The starting design was a 116-residue nanobody directed at a bacterial DNA polymerase beta domain protein region. Its three CDR loops lay against a largely acidic, helical stretch of the target and an adjoining loop. All structures and binding outcomes here were in silico predictions from a model, not measurements.

Target sequence: MSVETRRLIAAITPILQRNRVVSAALFGSVARGEARPDSDLDLLVEFAPDVDLLDAAGLKLELEERLGRPVDLVSRRSLKPRLAPNILADCVPIL

Starting nanobody: QVQLQESGGGLVQAGGSLRLSCVASGRSISGDLMVWFRQAPGKERKFVAAILYRGTEYAESVKGRFTISRDNAKNTVHLQMNSLKPEDTAVYYCHSRDLVERESYWGKGTQVTVSS

Structure prediction before any mutation:
């Protein structure tokens, strides 16, 4: 795992925790070690049950403000069965 | 407690532009997720755009045509609406979400009517 990826994880972990994320994993190009510095950050997340769509939108925007790059949040609850194997195959747990 | 007042709605021809404003009072909204929703007659209230700090999100139906912005010095959020279409006709509501307390506040809405 690169120094840049470790720094990214350290930066976002407190934000995830205070936004009621129960578990999180990286996936996509960052998880595969193929990302450029401006690549989207893809996160698979599980929220506490009382988190709503506005809370989730707020988390996404807070992460983007902190990182200066696009963030794609995929909720584990809304993960489509057809896409799940590809996403789960890439996952690197971070929370 | 936050009170929100929208303005800038009206009747406009298709292809035209409007700029909505939402002025907040009671406390600063600079740390809130500020959101525009809209509700067409007989339809559910739908997300249009959101802003937190400098970050923005848009519904796909308005991307490239609408721009959300805010002026923290005036405690105000704006929605610049360009290339308006009849399907944009709705009451537009300003919404403030305190993400720490998880509290929501609504404005009373402003009507936008786009004629063909």
């Amino acid at each position: 795992m690169s120094v840049e990826t470790r720094r990214l994880i350290a930066a976002i972990t407190p934000i995830l925790q205070r936004n009621r994320v129960v578990s999180a994993a990286l996936f996509g190009s960052v998880a595969r070690g193929e990302a450029r510095p401006d690549s989207d950050l893809d996160l698979l997340v599980e929220f506490a049950p009382d988190v709503d769509l506005l809370d989730a939108a707020g988390l996404k925007l807070e992460l983007e403000e902190r990182l200066g790059r696009p963030v794609d949040l995929v909720s584990r609850r809304s993960l489509k069965p057809r896409l799940a194997p590809n996403i789960l195959a890439d996952c690197v747990p971070i929370l | 407690q936050v009170q929100l007042q929208e303005s800038g709605g009206g009747l406009v021809q298709a292809g035209g532009s409007l700029r909505l404003s939402c002025v907040a009072s009671g406390r600063s909204i600079s740390g809130d997720l500020m959101v525009w929703f809209r509700q067409a007659p007989g339809k559910e209230r739908k997300f249009v755009a959101a802003i937190l700090y400098r970050g923005t999100e848009y519904a796909e139906s308005v991307k490239g045509r609408f721009t959300i912005s805010r002026d923290n010095a005036k405690n105000t959020v704006h929605l610049q609406m360009n290339s308006l279409k009849p399907e944009d006709t709705a009451v537009y509501y300003c919404h403030s979400r305190d993400l720490v307390e998880r509290e929501s506040y609504w404005g009373k809405g402003t009507q936008v009517t786009v004629s063909s």

Residues are numbered sequentially along each chain, without an antibody numbering scheme. In the binder's CDR3, Arg97 and Arg102 faced the target's aspartates, His95 packed on target Leu54, and Leu99 rested on target Gly58. Leu33 of CDR1 also met target Leu54. In CDR2, Leu52 covered the target's Gly58, Leu61 and Glu62, while Tyr53 lay against target Glu65 and Glu57 paired with target Lys60.

## Arg97 to Tyr

Changing Arg97 to Tyr in CDR3 gave a much poorer predicted binder. The arginine had formed salt bridges with the target's Asp52 and Asp55 while packing on Leu54. With tyrosine, the complex could not be modelled confidently, plausibly because a neutral ring cannot balance two carboxylates.

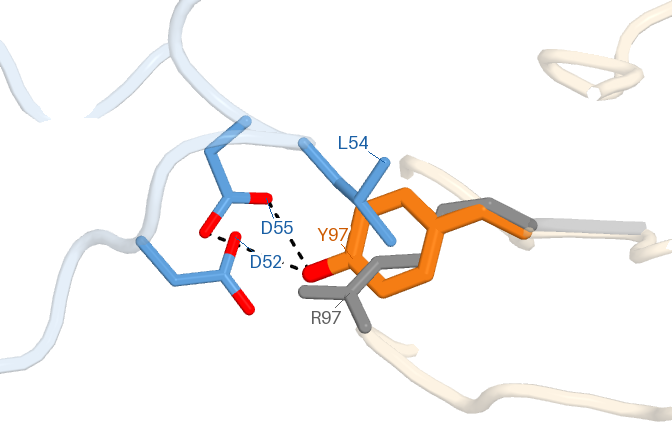
Binder Arg97 (gray, the old side chain) to Tyr (orange, the new), with target Asp52, Leu54 and Asp55 in blue. In every panel, a dashed line is a polar contact in that particular model; only those that persist from model to model count as bonds in the text.

## Arg102 to Leu

Predicted affinity decreased sharply when Arg102, also in CDR3, became Leu. Arginine had bridged to the target's Asp50 and Asp55 and hydrogen-bonded to the Asp50 backbone. Leucine can do neither, which probably explains why no reliable binding arrangement emerged.

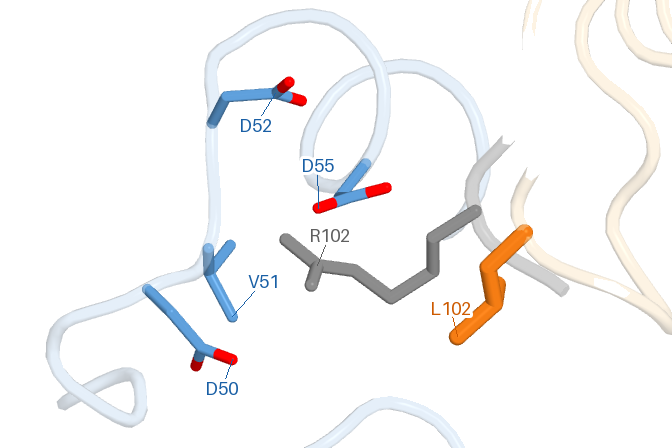
Arg102 to Leu, with the variant overlaid on the earlier pose near target Asp50, Asp52 and Asp55.

## Leu33 to Val

The CDR1 substitution Leu33 to Val was computed to be highly unfavorable. Leucine had packed on target Leu54, whereas the valine design's placement was uncertain. Valine is also hydrophobic but shorter and branched nearer the backbone, so reach or shape seemed to matter here.

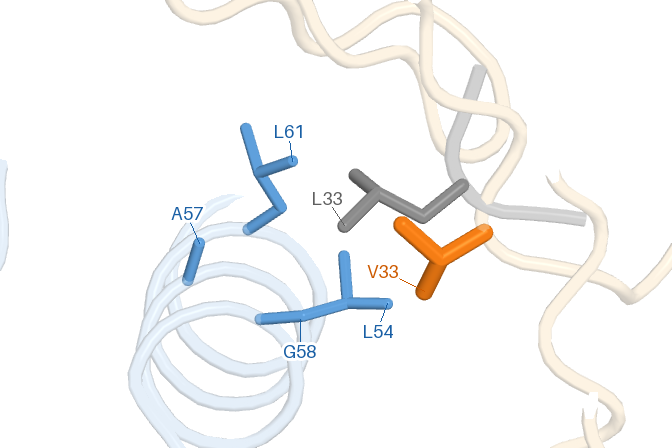
Leu33 to Val, beside target Leu54, Ala57, Gly58 and Leu61.

## Ser104 to Arg

Ser104 to Arg, in CDR3, was predicted to diminish binding. Serine had only grazed target Leu54, and arginine gained a salt bridge with Asp55. However, the binder's Leu33 and His95 left target Leu54, and its Leu99 left Gly58. New packing by binder Leu33 on target Gly58 and binder Phe47 on target Leu54 apparently did not compensate.

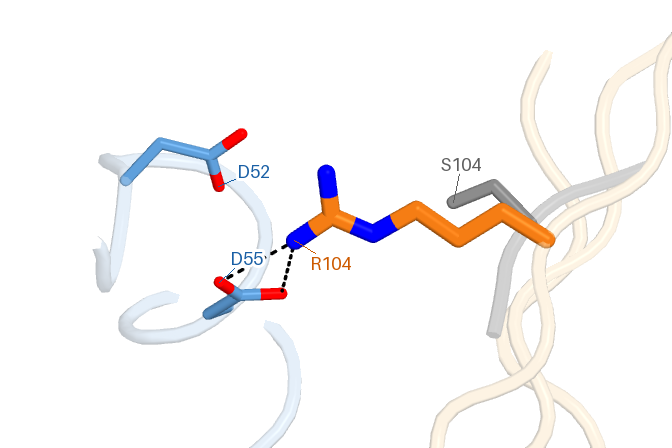
Ser104 to Arg near target Asp52 and Asp55, with the old binder overlaid on the new pose.

## Glu57 to Phe

Replacing Glu57 of CDR2 with Phe made a poorer predicted binder. Glutamate had packed on the target's Lys60 and Leu61 and formed a salt bridge with Lys60, although it sat near the like-charged Glu64. Phenylalanine merely brushed target Ala57.

Binder Leu33 and Phe47 gained packing, but His95 lost target Leu54 and Arg102 lost its hydrogen bond to the target's Asp50 backbone. The bulky ring may have unsettled the wider fit.

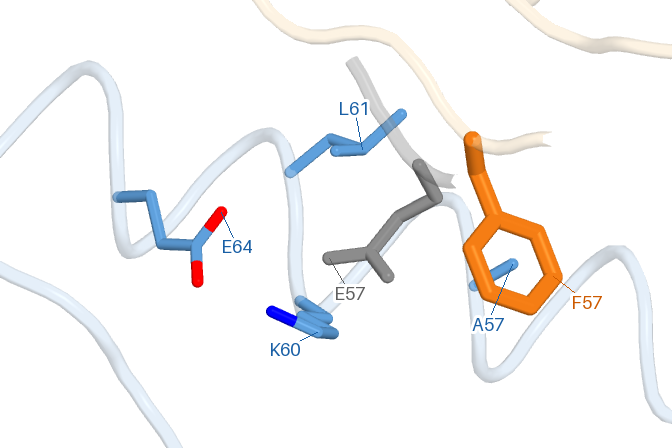
Glu57 to Phe, near target Ala57, Lys60, Leu61 and Glu64.

## His95 to Leu

With His95 changed to Leu in CDR3, predicted affinity increased. Both side chains packed on target Leu54, so no new partner accounted for the gain. A nonpolar side chain probably suited that leucine better than a polar imidazole did. This design became the current lead.

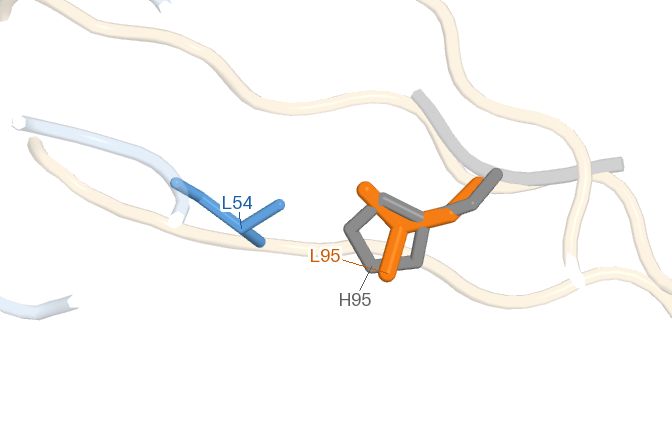
His95 to Leu, next to target Leu54.

## Leu99 to Arg

Leu99 to Arg, further along CDR3, was predicted to boost binding. Leucine had simply packed on target Gly58. Arginine kept that contact and added a salt bridge with the target's Glu62 and hydrogen bonds to Asn19 and the Gly58 backbone. Its long chain and charged tip appeared to suit this polar site, and it joined Leu95 in the current lead.

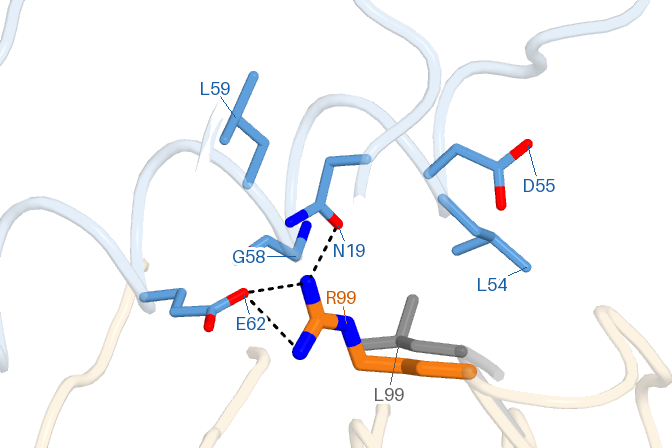
Leu99 to Arg, among target Asn19, Asp55, Gly58 and Glu62.

## Val100 to Arg

Substituting Val100 with Arg in CDR3 left predicted affinity essentially unchanged. Neither residue held a lasting contact with the target, although binder Arg99 gained packing on target Glu62. Positive charge without a partner seemed to offer little, and Val100 stayed.

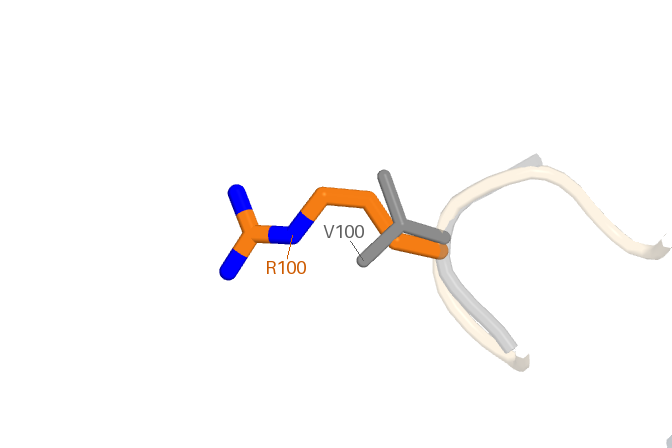
Val100 to Arg, with no target residue close enough to be drawn.

## Gly55 to Phe

In CDR2, Gly55 to Phe was computed to be unfavorable. Glycine had scarcely reached the target's Leu61 and Glu65. Phenylalanine packed on Glu64 and Glu65, but binder Tyr53 lost its own packing on Glu65. The large ring may have displaced its neighbor while covering carboxylates that prefer water.

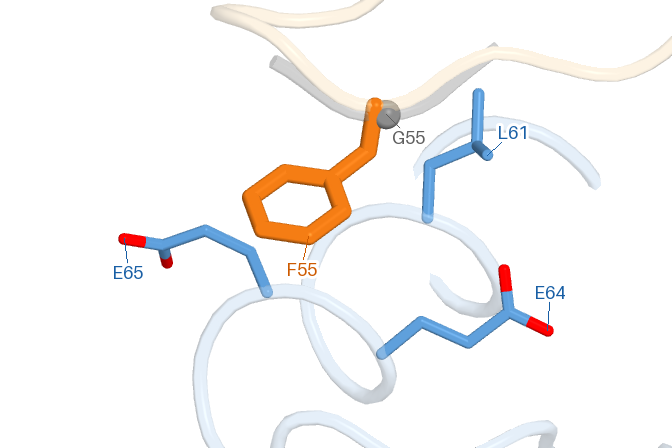
Gly55 to Phe, beside target Leu61, Glu64 and Glu65.

## Arg99 to Tyr

The design carrying Arg99 to Tyr was a far poorer predicted binder than the current lead. Tyrosine packed on the target's Asn19, Gly58, Leu59 and Glu62, and hydrogen-bonded to Asn19, Glu62 and the backbone of Gly58 and Leu59. Arginine's salt bridge with Glu62 was gone, which may have contributed, but such rich contacts did not explain so large a drop.

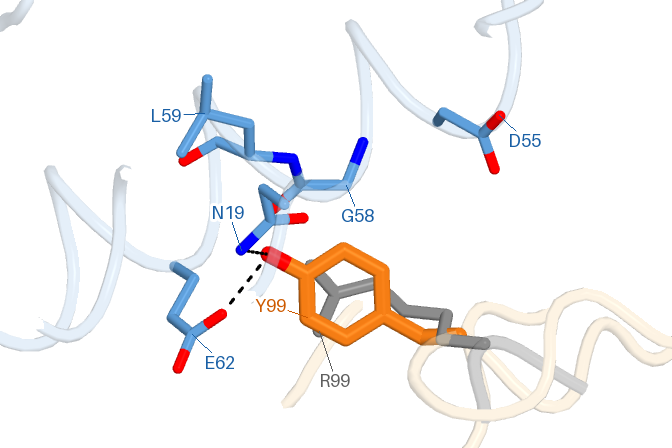
Arg99 to Tyr, among target Asn19, Gly58, Leu59 and Glu62.

## Arg54 to Lys

Arg54 to Lys in CDR2 was computed to be roughly neutral. Arginine had formed a salt bridge with target Glu65, which lysine hardly contacted. That particular bridge seemed dispensable, at least with the positive charge preserved. The current lead kept Arg54.

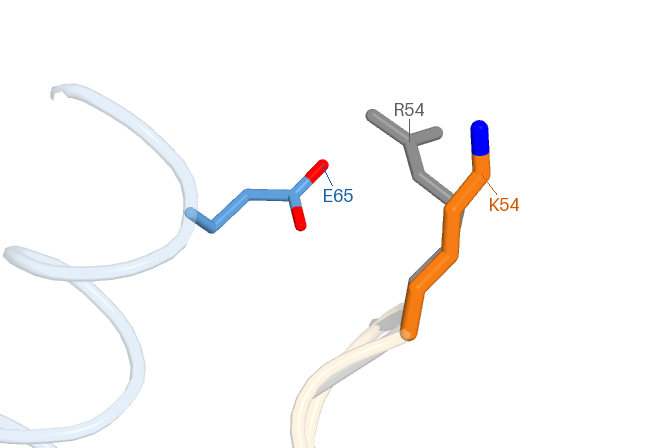
Arg54 to Lys, near target Glu65.

## Val35 to Phe

Predicted affinity held about level when Val35 of CDR1 became Phe. Valine had only skimmed target Leu54, while phenylalanine packed on Leu54 and Ala57. The backbone of binder residues 53 to 55 also gained hydrogen bonds to target Glu65.

In exchange, binder Leu33 lost target Leu54, Leu52 lost target Gly58, and Arg54 lost its bridge to target Glu65. Gains and losses apparently cancelled, and Val35 was retained.

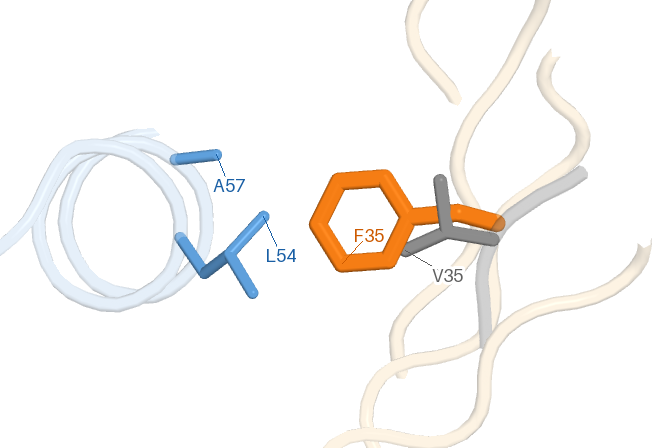
Val35 to Phe, beside target Leu54 and Ala57.

## Gly55 to Ala

Gly55 to Ala in CDR2 produced a better predicted binder. Where glycine had made only glancing contact, alanine packed on the target's Leu61 and Glu65. The backbones of binder Ala55 and Arg54 both gained hydrogen bonds to Glu65. A methyl group probably filled a small gap and steadied the loop without crowding it. Ala55 was carried forward in the current lead.

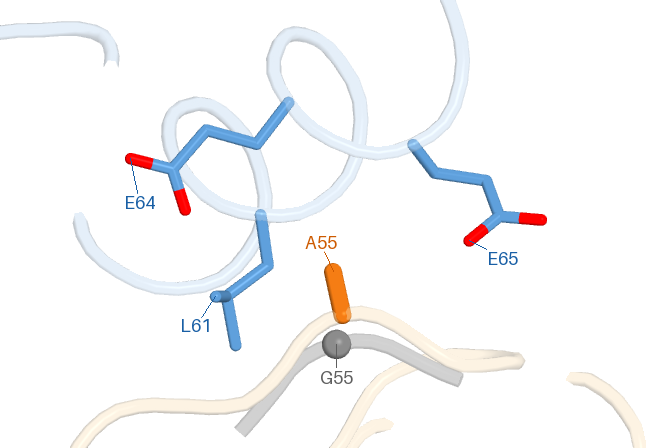
Gly55 to Ala, beside target Leu61, Glu64 and Glu65.

## Ala55 to His

Changing Ala55 to His decreased predicted affinity. Histidine still packed on the target's Leu61 and Glu65, reached Glu64 and hydrogen-bonded to Glu65, and binder Glu57 no longer sat close to the like-charged Glu64. Yet the backbone hydrogen bonds from binder positions 54 and 55 disappeared. As with phenylalanine, a ring seemed too bulky here.

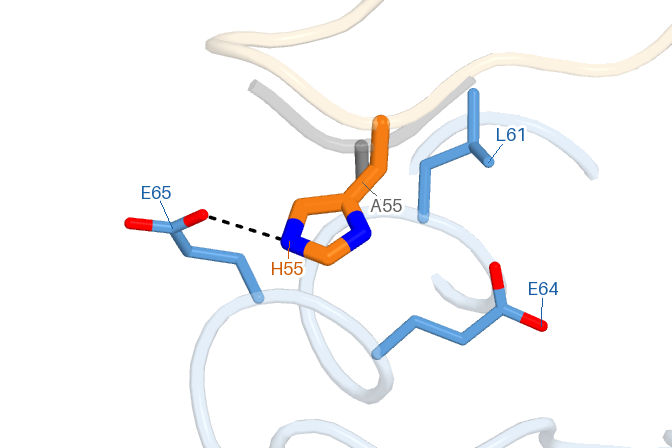
Ala55 to His, near target Leu61, Glu64 and Glu65.

## Arg99 to Asn

Arg99 to Asn in CDR3 was predicted to diminish binding. Arginine had engaged the target's Asn19, Gly58 and Glu62, but asparagine made no persistent contact, although binder Leu33 gained packing on Gly58. Short and uncharged, it probably could neither span the gap nor complement the glutamate.

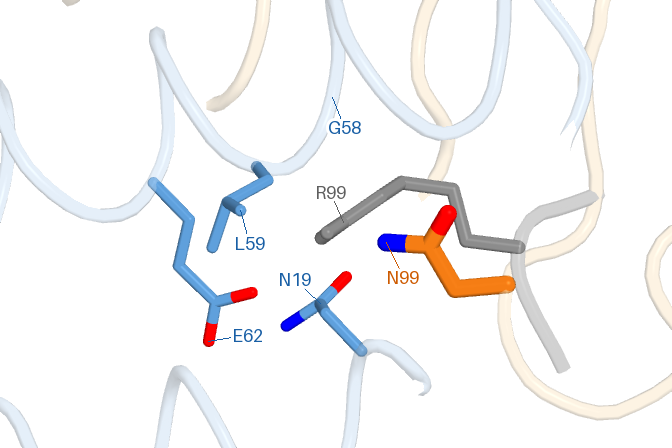
Arg99 to Asn, with target Asn19, Gly58, Leu59 and Glu62.

## Glu57 to Leu

Exchanging Glu57 for Leu in CDR2 made little difference to predicted binding. Leucine gave up the salt bridge with target Lys60, but packed on Lys60 and Leu61 and removed the like-charge pairing with Glu64. These effects may have balanced, suggesting that charge loss alone did not explain the earlier phenylalanine result. Glu57 remained.

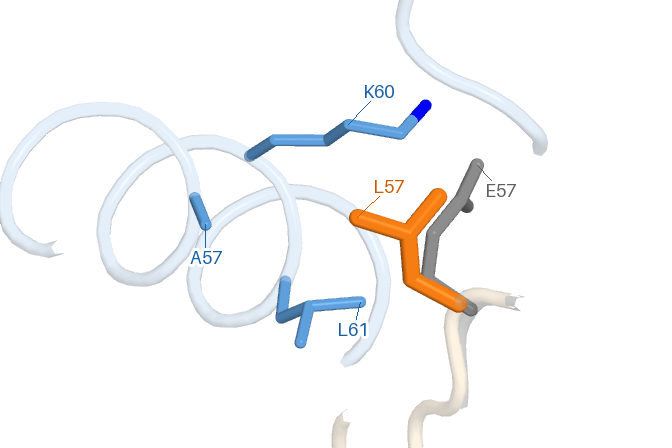
Glu57 to Leu, near target Ala57, Lys60 and Leu61.

## Arg97 to Ser

Arg97 to Ser in CDR3 was computed to be strongly unfavorable. The salt bridges with the target's Asp52 and Asp55 and the packing on Leu54 all vanished, and serine found no stable partner. Together with the tyrosine result, this suggested a need for both length and positive charge.

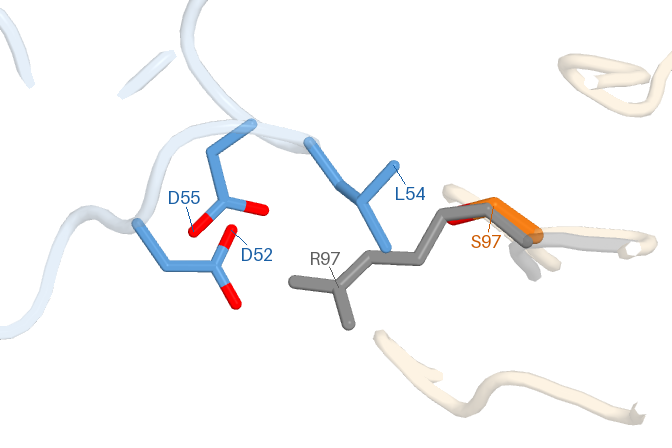
Arg97 to Ser, beside target Asp52, Leu54 and Asp55.

The best design overall combined Gly55 to Ala, His95 to Leu and Leu99 to Arg. It was a far better predicted binder than the starting nanobody, with a confidently modelled interface.

Final nanobody: QVQLQESGGGLVQAGGSLRLSCVASGRSISGDLMVWFRQAPGKERKFVAAILYRATEYAESVKGRFTISRDNAKNTVHLQMNSLKPEDTAVYYCLSRDRVERESYWGKGTQVTVSS

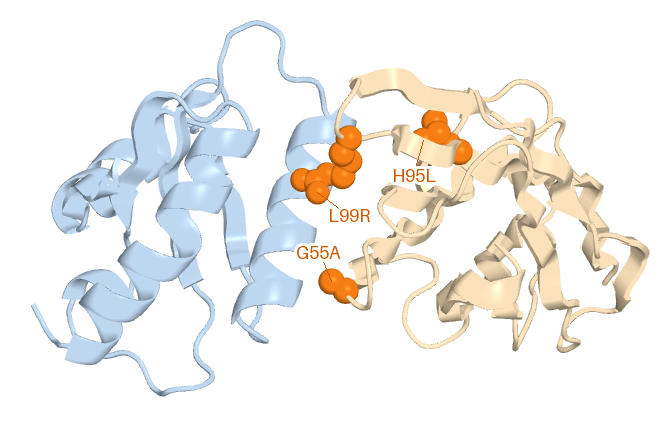
The final complex, with the target pale blue, the binder pale orange and the substituted side chains as orange spheres.

The predictions favored long, positively charged CDR3 side chains with acidic partners within reach. Binder Arg97 and Arg102 served the target's Asp50, Asp52 and Asp55, while Arg99 served Glu62 and Asn19. They also favored leucines at binder positions 33 and 95, against target Leu54. In CDR2, a small alanine at 55 fitted best against the target's Leu61 and Glu65, alongside the untested packing residues Leu52 and Tyr53. Binder position 57 accepted Glu or Leu, and the substitutions tried at 35, 54 and 100 mattered little.

The predictions argued against the uncharged replacements tried for binder Arg97, Arg99 and Arg102, against shortening Leu33, and against rings at 55 or 57. Extra arginine was best avoided at binder position 104, where a new salt bridge came at the expense of existing packing.